Design review of a minibinder against a Flavobacteriales nucleotidyltransferase

The starting design is a 64-residue, three-helix minibinder that lies against a mostly helical face of a nucleotidyltransferase from Flavobacteriales.

Target sequence: MELDIRYKQRFANYTKALEQLKKALYYFEENAKNEKNDFLEIIGISVIKSFEFSFELAWNLMKDYATYQGITNVAGSRDAIREAFAMGLINEKNQMIWREMIISRNQSSHTYNQSTATDILKKIKEDYLFAFQDFEEKMKPLSQ

Starting binder sequence: GMEEIKEKLAPIYATWDKPDLSDEEASEALDNQMDVLNEAQKETSKEYGLPDDQLEKFKEYLNQ

Structure prediction before any mutation:
Amino acid sequence: MELDIRYKQRFANYTKALEQLKKALYYFEENAKNEKNDFLEIIGISVIKSFEFSFELAWNLMKDYATYQGITNVAGSRDAIREAFAMGLINEKNQMIWREMIISRNQSSHTYNQSTATDILKKIKEDYLFAFQDFEEKMKPLSQ
Amino acid sequence: GMEEIKEKLAPIYATWDKPDLSDEEASEALDNQMDVLNEAQKETSKEYGLPDDQLEKFKEYLNQ
Repeated sequence: MELDIRYKQRFANYTKALEQLKKALYYFEENAKNEKNDFLEIIGISVIKSFEFSFELAWNLMKDYATYQGITNVAGSRDAIREAFAMGLINEKNQMIWREMIISRNQSSHTYNQSTATDILKKIKEDYLFAFQDFEEKMKPLSQ
Repeated sequence: GMEEIKEKLAPIYATWDKPDLSDEEASEALDNQMDVLNEAQKETSKEYGLPDDQLEKFKEYLNQ
């Protein structure tokens, strides 16, 4: 079955995580319109968590695909992103965006205040979601 | 309420800290998170008069 190859199984979860990220963003924007503080905080945290999950799945998908192609010694997200770029899986326009995601991912793990959360949420909406979607489209024909 | 929603989400978020998370465990965590968020959004929509079904609005949002 197509899903018995490691990176293809990872891709299925990546697609699911992106759908969740998009819906969480939608819920966040809808609740921000009505100043519904009770759910707005919860959904804002959920958007950031969905970004974290999508980023972890993305770079591990890059690593799994590199392994499938015979590339070894991919140690972490920075290595995985570099290899994905070299393989043409990351558009040149998104190269700096993926490196910014590494910073945002580290910030979300170590510092969790309103200013940092607001900055990350803005970047997710404006930049990161599109970079995730571009990578998804590159991987889709390879994961069929 | 929202405190119950936070309590449901906390263990789901903690799943991702697991060092050997399988694809099946990751898929289940994603499903559970989405179920909780959908439930919370429906409850919030009822309480504050927001539209109940968000699927068509979600699709429209993505096309902007």

Binder helix 2 runs the length of the site, from target R6 and K16 to target Y27 and F39. Helix 1 follows target I42, K49 and F53, while helix 3 rests against target K22, K23 and Y26. Nothing here is measured in a lab: every structure and every effect is a computed prediction.

The first design is W16M/N38D. Binder W16 lies against target F53 and L57, and N38 hydrogen-bonds to target Y27. The pair seems to enhance predicted affinity and becomes the parent sequence. M16 keeps only the F53 contact, while binder D38 retains the hydrogen bond and adds a salt bridge to target K23. Binder D17 also pairs with target K49. The new charge pairs may explain the gain, though neither mutation is tested alone.

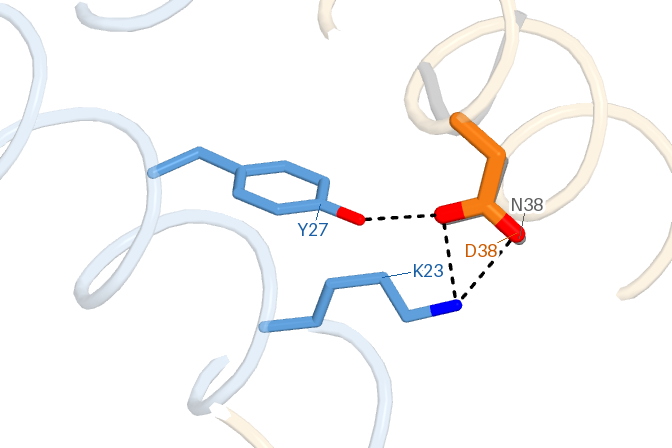
N38D is shown with target K23 and Y27, with the old side chain gray, the new one orange and target residues blue. Only one of the repeated predictions is pictured each time, with dashes for its possible hydrogen bonds; some don't hold up in repeat predictions, and the text doesn't count them.

M2L/L50W changes a methionine touching target I42 and a loop leucine with no steady contact. The binder is predicted to bind about as before, so the parent stays. L2 reaches target D38, F39 and I42, and W50 meets target E30 and N31, but this extra coverage apparently adds little.

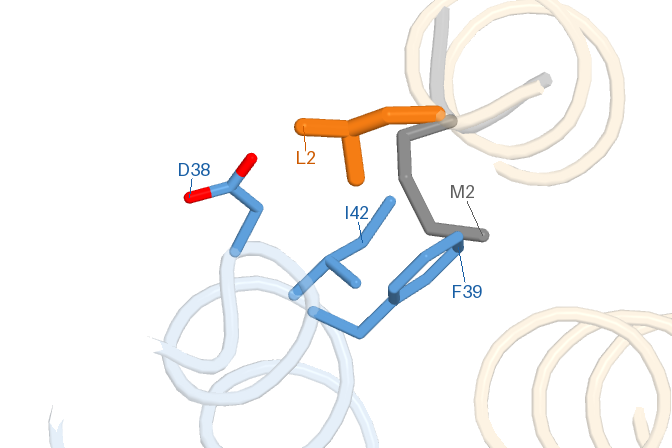
M2L is shown with target D38, F39 and I42.

F58Y/Y61R alters two rings on target Y26, with F58 also covering target K22 and K23. The predicted outcome is essentially unchanged affinity, and neither mutation is kept. Both positions hold their contacts, and Y58 adds a hydrogen bond to the backbone of target E19. The preserved ring at 58 probably does the same job as before.

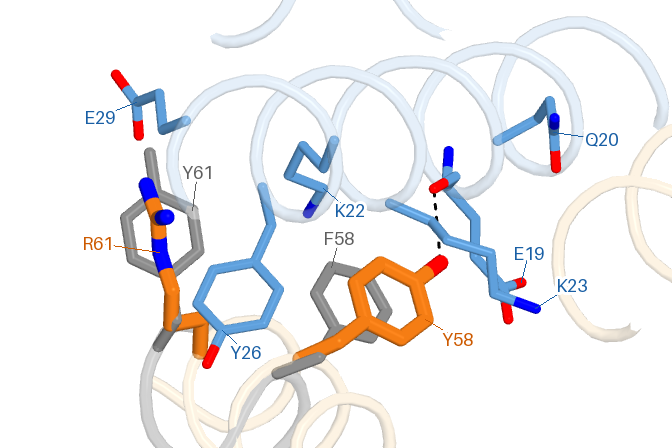
F58Y/Y61R is shown with target E19, K22, K23 and Y26.

Q33F/M34G replaces two neighbors of target Q20: a glutamine hydrogen-bonded to target S46 and S50, and a methionine that also touches target E19. The result is likely a better binder in the prediction and becomes the parent sequence. F33 packs against Q20 and both serines, while G34 only grazes the target. A ring may fill this space without the cost of burying an amide, although losing the methionine could also contribute.

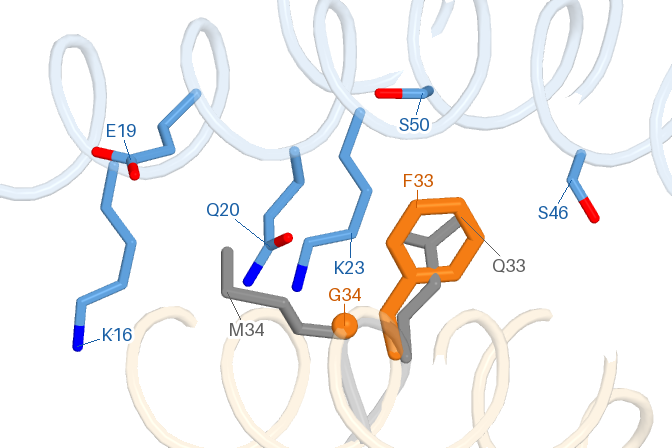
Q33F/M34G is shown with target E19, Q20, S46 and S50.

In K6R/L50Y/L55P, the old lysine rests on target I42, L50 brushes target N34, and L55 skims target K23 and Y27. The set seems to leave computed affinity intact, and the parent stands. Binder R6 gains a salt bridge to target E41, Y50 hydrogen-bonds to N34, and P55 hardly reaches Y27. Competition from water may limit the value of the new polar contacts.

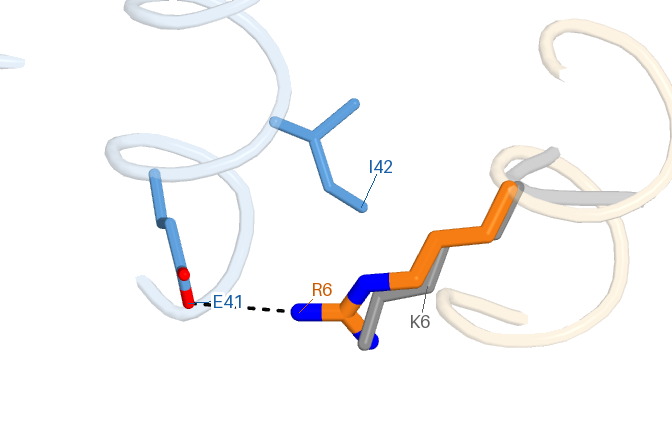
K6R is shown with target E41 and I42.

Y13F/L50Y changes a tyrosine that hydrogen-bonds to target S46 and leans on target K49, along with the leucine near target N34. Binding is predicted to be much the same, and the pair is dropped. F13 contacts target I45, S46 and K49, and Y50 meets target N31 and N37. The Y13 hydroxyl looks dispensable, unless the new contacts offset its loss.

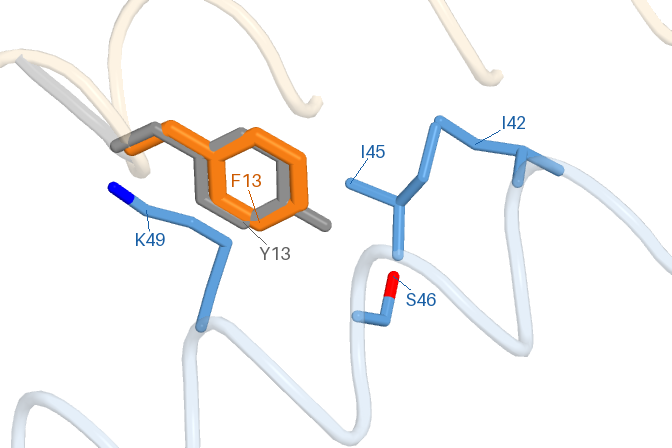
Y13F is shown with target I42, I45, S46 and K49.

L37F/Q41N acts on helix 2, where L37 nestles among target A24, Y27 and I43, and Q41 touches target Y27 and F39 and hydrogen-bonds to target N31. The predicted outcome is a large loss of affinity, so the parent is retained. F37 touches additional residues, but binder F33 loses target S50, and the shorter N41 keeps only Y27. The ring may be too bulky for this spot, the lost reach at 41 may matter, or both.

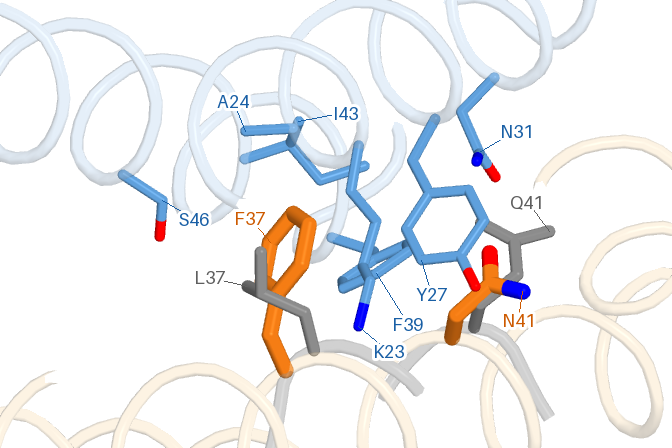
L37F/Q41N is shown with target A24, Y27, N31, F39 and I43.

K6R/Q54L/L55P changes the lysine on target I42, a glutamine in faint contact with target Y26, Y27 and E30, and the leucine skimming target K23 and Y27. This design is expected to bind better and becomes the parent sequence. L54 settles against Y26 and E30, and binder R6 pairs with target E41. Since K6R and L55P bring no gain alongside L50Y, nonpolar packing by L54 is the likeliest cause.

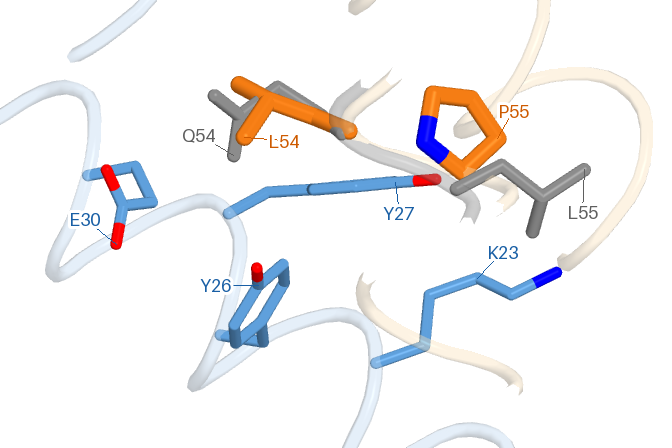
Q54L/L55P is shown with target K23, Y26, Y27 and E30.

D23M/Q41M/F58A replaces an aspartate paired with target R6, the glutamine bonded to target N31, and the ring on target K22, K23 and Y26. It seems to diminish predicted affinity and is set aside. The methionines still touch the target but form neither the salt bridge nor the N31 bond, and A58 loses both lysines. Any of these losses could be responsible.

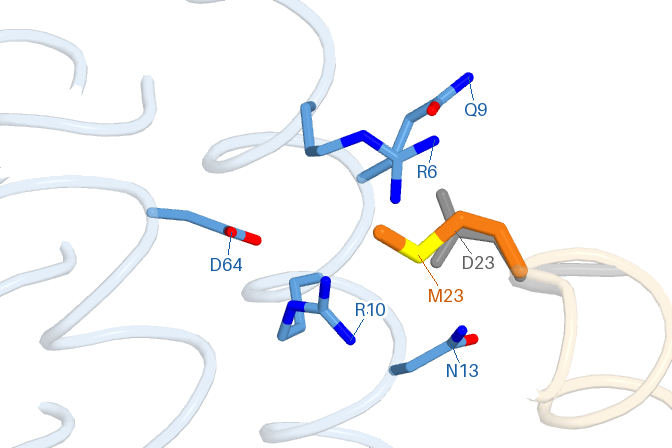
D23M is shown with target R6, Q9, R10 and N13.

Y13L/F58E exchanges the tyrosine on target S46 and K49 and the phenylalanine on target K22, K23 and Y26. The binder is predicted to bind worse, and the parent stays. L13 keeps only K49, and E58 only K23, with no salt bridge. Lost aromatic packing is a plausible cause, and nearby lysines evidently do not guarantee an acid a partner.

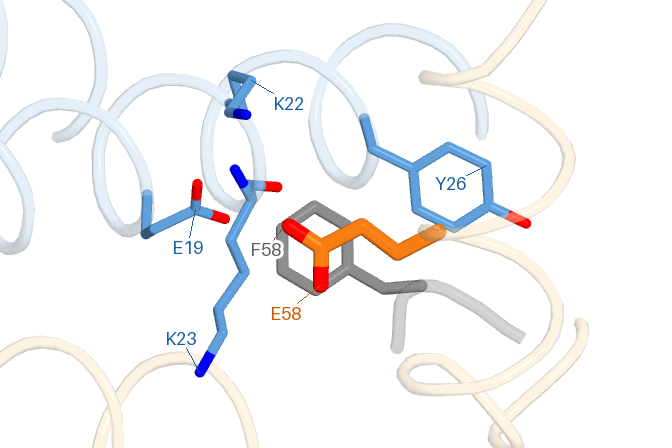
F58E is shown with target E19, K22, K23 and Y26.

L21I/Y61N involves a loop leucine on target F53 and a tyrosine that now only grazes target Y26. The prediction is no real change in affinity, and neither is adopted. I21 and N61 reproduce those contacts, suggesting that a similar aliphatic group serves at 21 and that 61 contributes little.

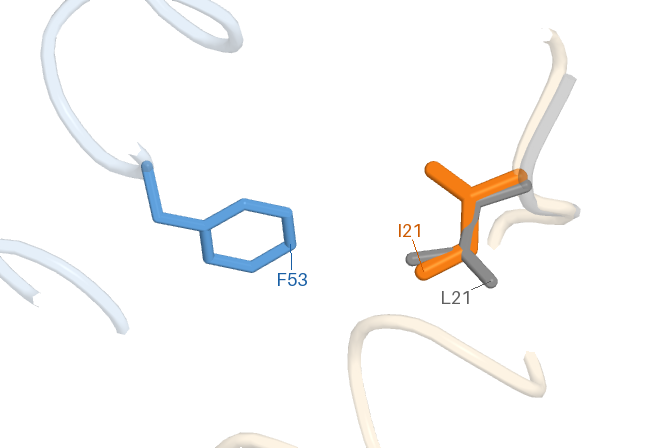
L21I is shown with target F53.

D23S/A40N changes the aspartate paired with target R6 and an alanine against target F39. The design is modelled as on par with the parent sequence, which remains. S23 trades the salt bridge for a side-chain hydrogen bond to target N13, and N40 still touches F39. That salt bridge therefore appears replaceable.

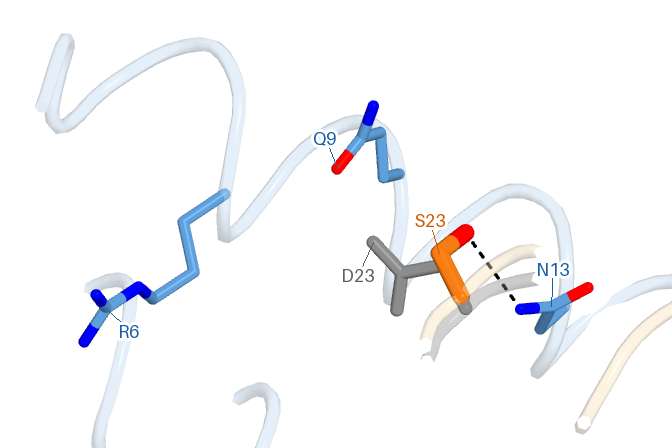
D23S is shown with target R6, Q9 and N13.

In L54I/F58L, the old leucine sits on target Y26 and E30, and the ring spans target K22, K23 and Y26. The pair seems to lower computed affinity and is not kept. I54 touches target Y27 instead, and L58 gains Y27 but loses K22. Both remain hydrophobic, so shape probably matters on this patch.

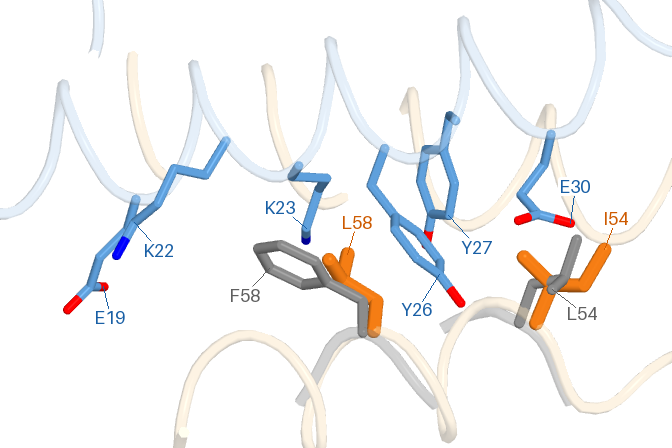
L54I/F58L is shown with target K22, K23, Y26, Y27 and E30.

L9N/P55Y alters two marginal contacts, L9 near target I42 and S46, and P55 near target Y27. It makes the binder bind worse in the prediction, and the parent holds. N9 stays marginal and Y55 reaches target K23, which does little to explain the loss. Binder L30, L37 and A40 each lose some packing, so the helices may have shifted.

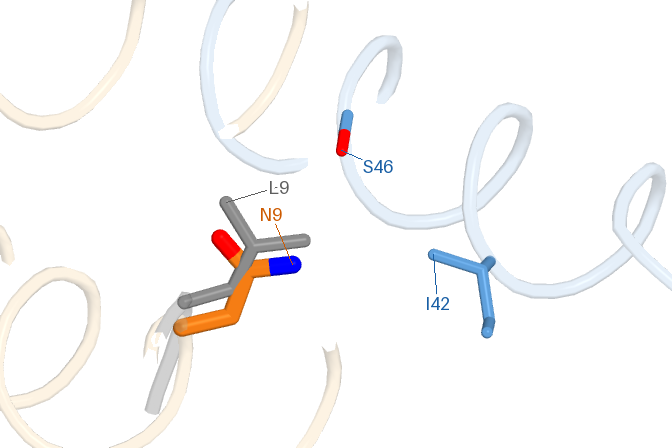
L9N is shown with target I42 and S46.

R6V/Y13F/P55D replaces the arginine paired with target E41, the tyrosine bonded to target S46, and the proline near target Y27. The predicted outcome is a loss of affinity, and the set is dropped. The salt bridge and hydrogen bond disappear, while D55 remains peripheral. Earlier designs tolerate the absence of each bond, so their combined loss or the new charge may be to blame.

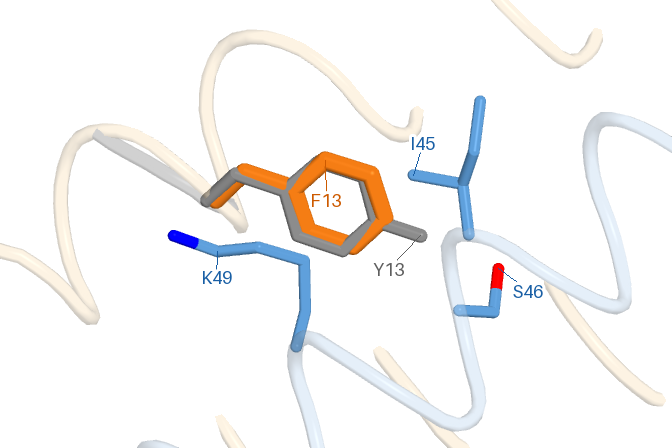
Y13F is shown with target I45, S46 and K49.

S27Y/Y48R changes a serine hydrogen-bonded to target K16 and a tyrosine bonded to the backbone of target K36 and D38. It is expected to be on par with the parent sequence and is not carried forward. Binder Y27 lies against K16, and R48 hydrogen-bonds to target N31 and N34, apparently an even trade.

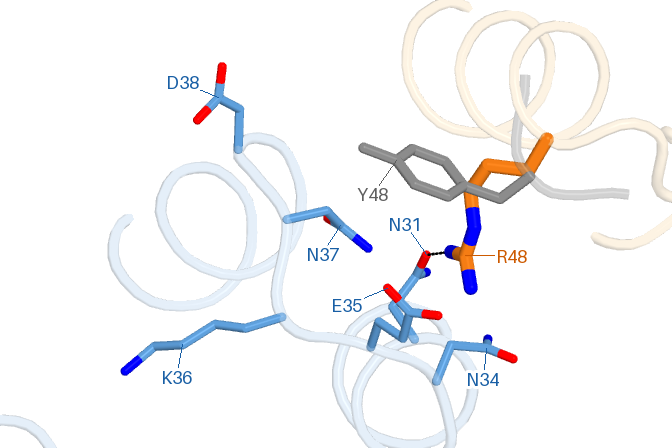
Y48R is shown with target N31, N34, K36, N37 and D38.

L21F/L30F/L54M replaces three leucines: L21 on target F53, L30 among target K16, A17, Q20 and F53, and L54 on target Y26 and E30. The combination seems to diminish predicted affinity, and the parent stays. F30 adds target L57 and M54 adds target Y27, but F21 has no steady contact and binder F33 loses target S50. The larger rings may disturb an already close fit.

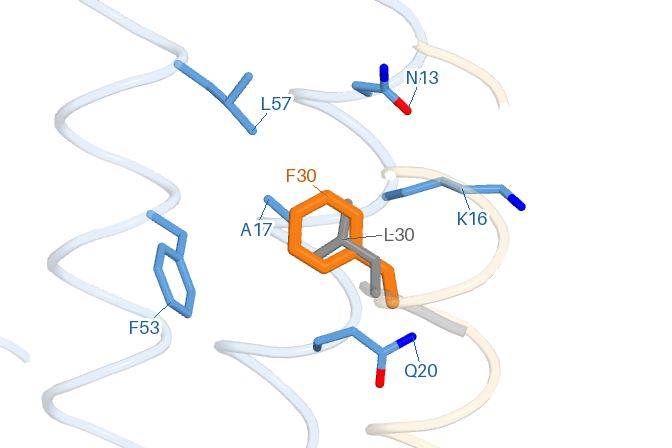
L30F is shown with target K16, A17, Q20, F53 and L57.

The best design overall is K6R/W16M/Q33F/M34G/N38D/Q54L/L55P. It is predicted to bind far better than the start, with a confidently modelled interface.

Final binder sequence: GMEEIREKLAPIYATMDKPDLSDEEASEALDNFGDVLDEAQKETSKEYGLPDDLPEKFKEYLNQ

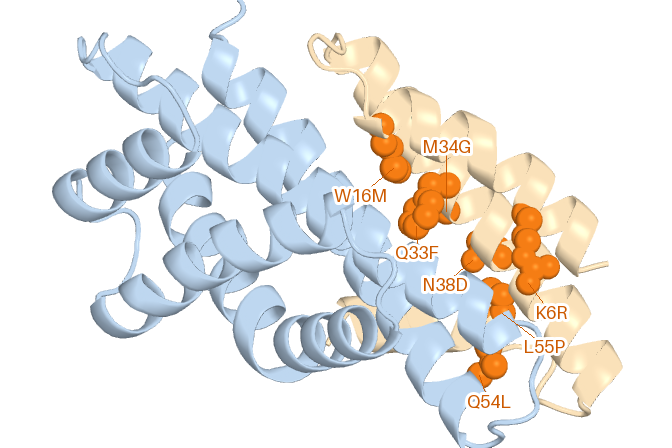
The final complex is shown with the target pale blue, the binder pale orange and side chains that differ from the start as orange spheres.

The predictions favor a closely fitted nonpolar strip on binder helix 2: leucine at 30, phenylalanine at 33 against target Q20, S46 and S50, accompanied by glycine at 34, and leucine at 37. On helix 3, they favor leucine at 54 and an aromatic ring at 58 around target Y26. The preferred polar partners are an aspartate at 38 for target K23 and a glutamine at 41 long enough to reach target N31. Binder positions 2, 27, 40, 48, 50 and 61 accept the substitutions tried, without predicted benefit.

The predictions disfavor designs that enlarge binder 30 or 37 to phenylalanine, shorten 41, remove the ring at 58, or pair a polar residue at 9 with a bulky one at 55. Because the mutations come in groups, these assignments remain inferences, but fit appears to count for more on this target than added contacts do.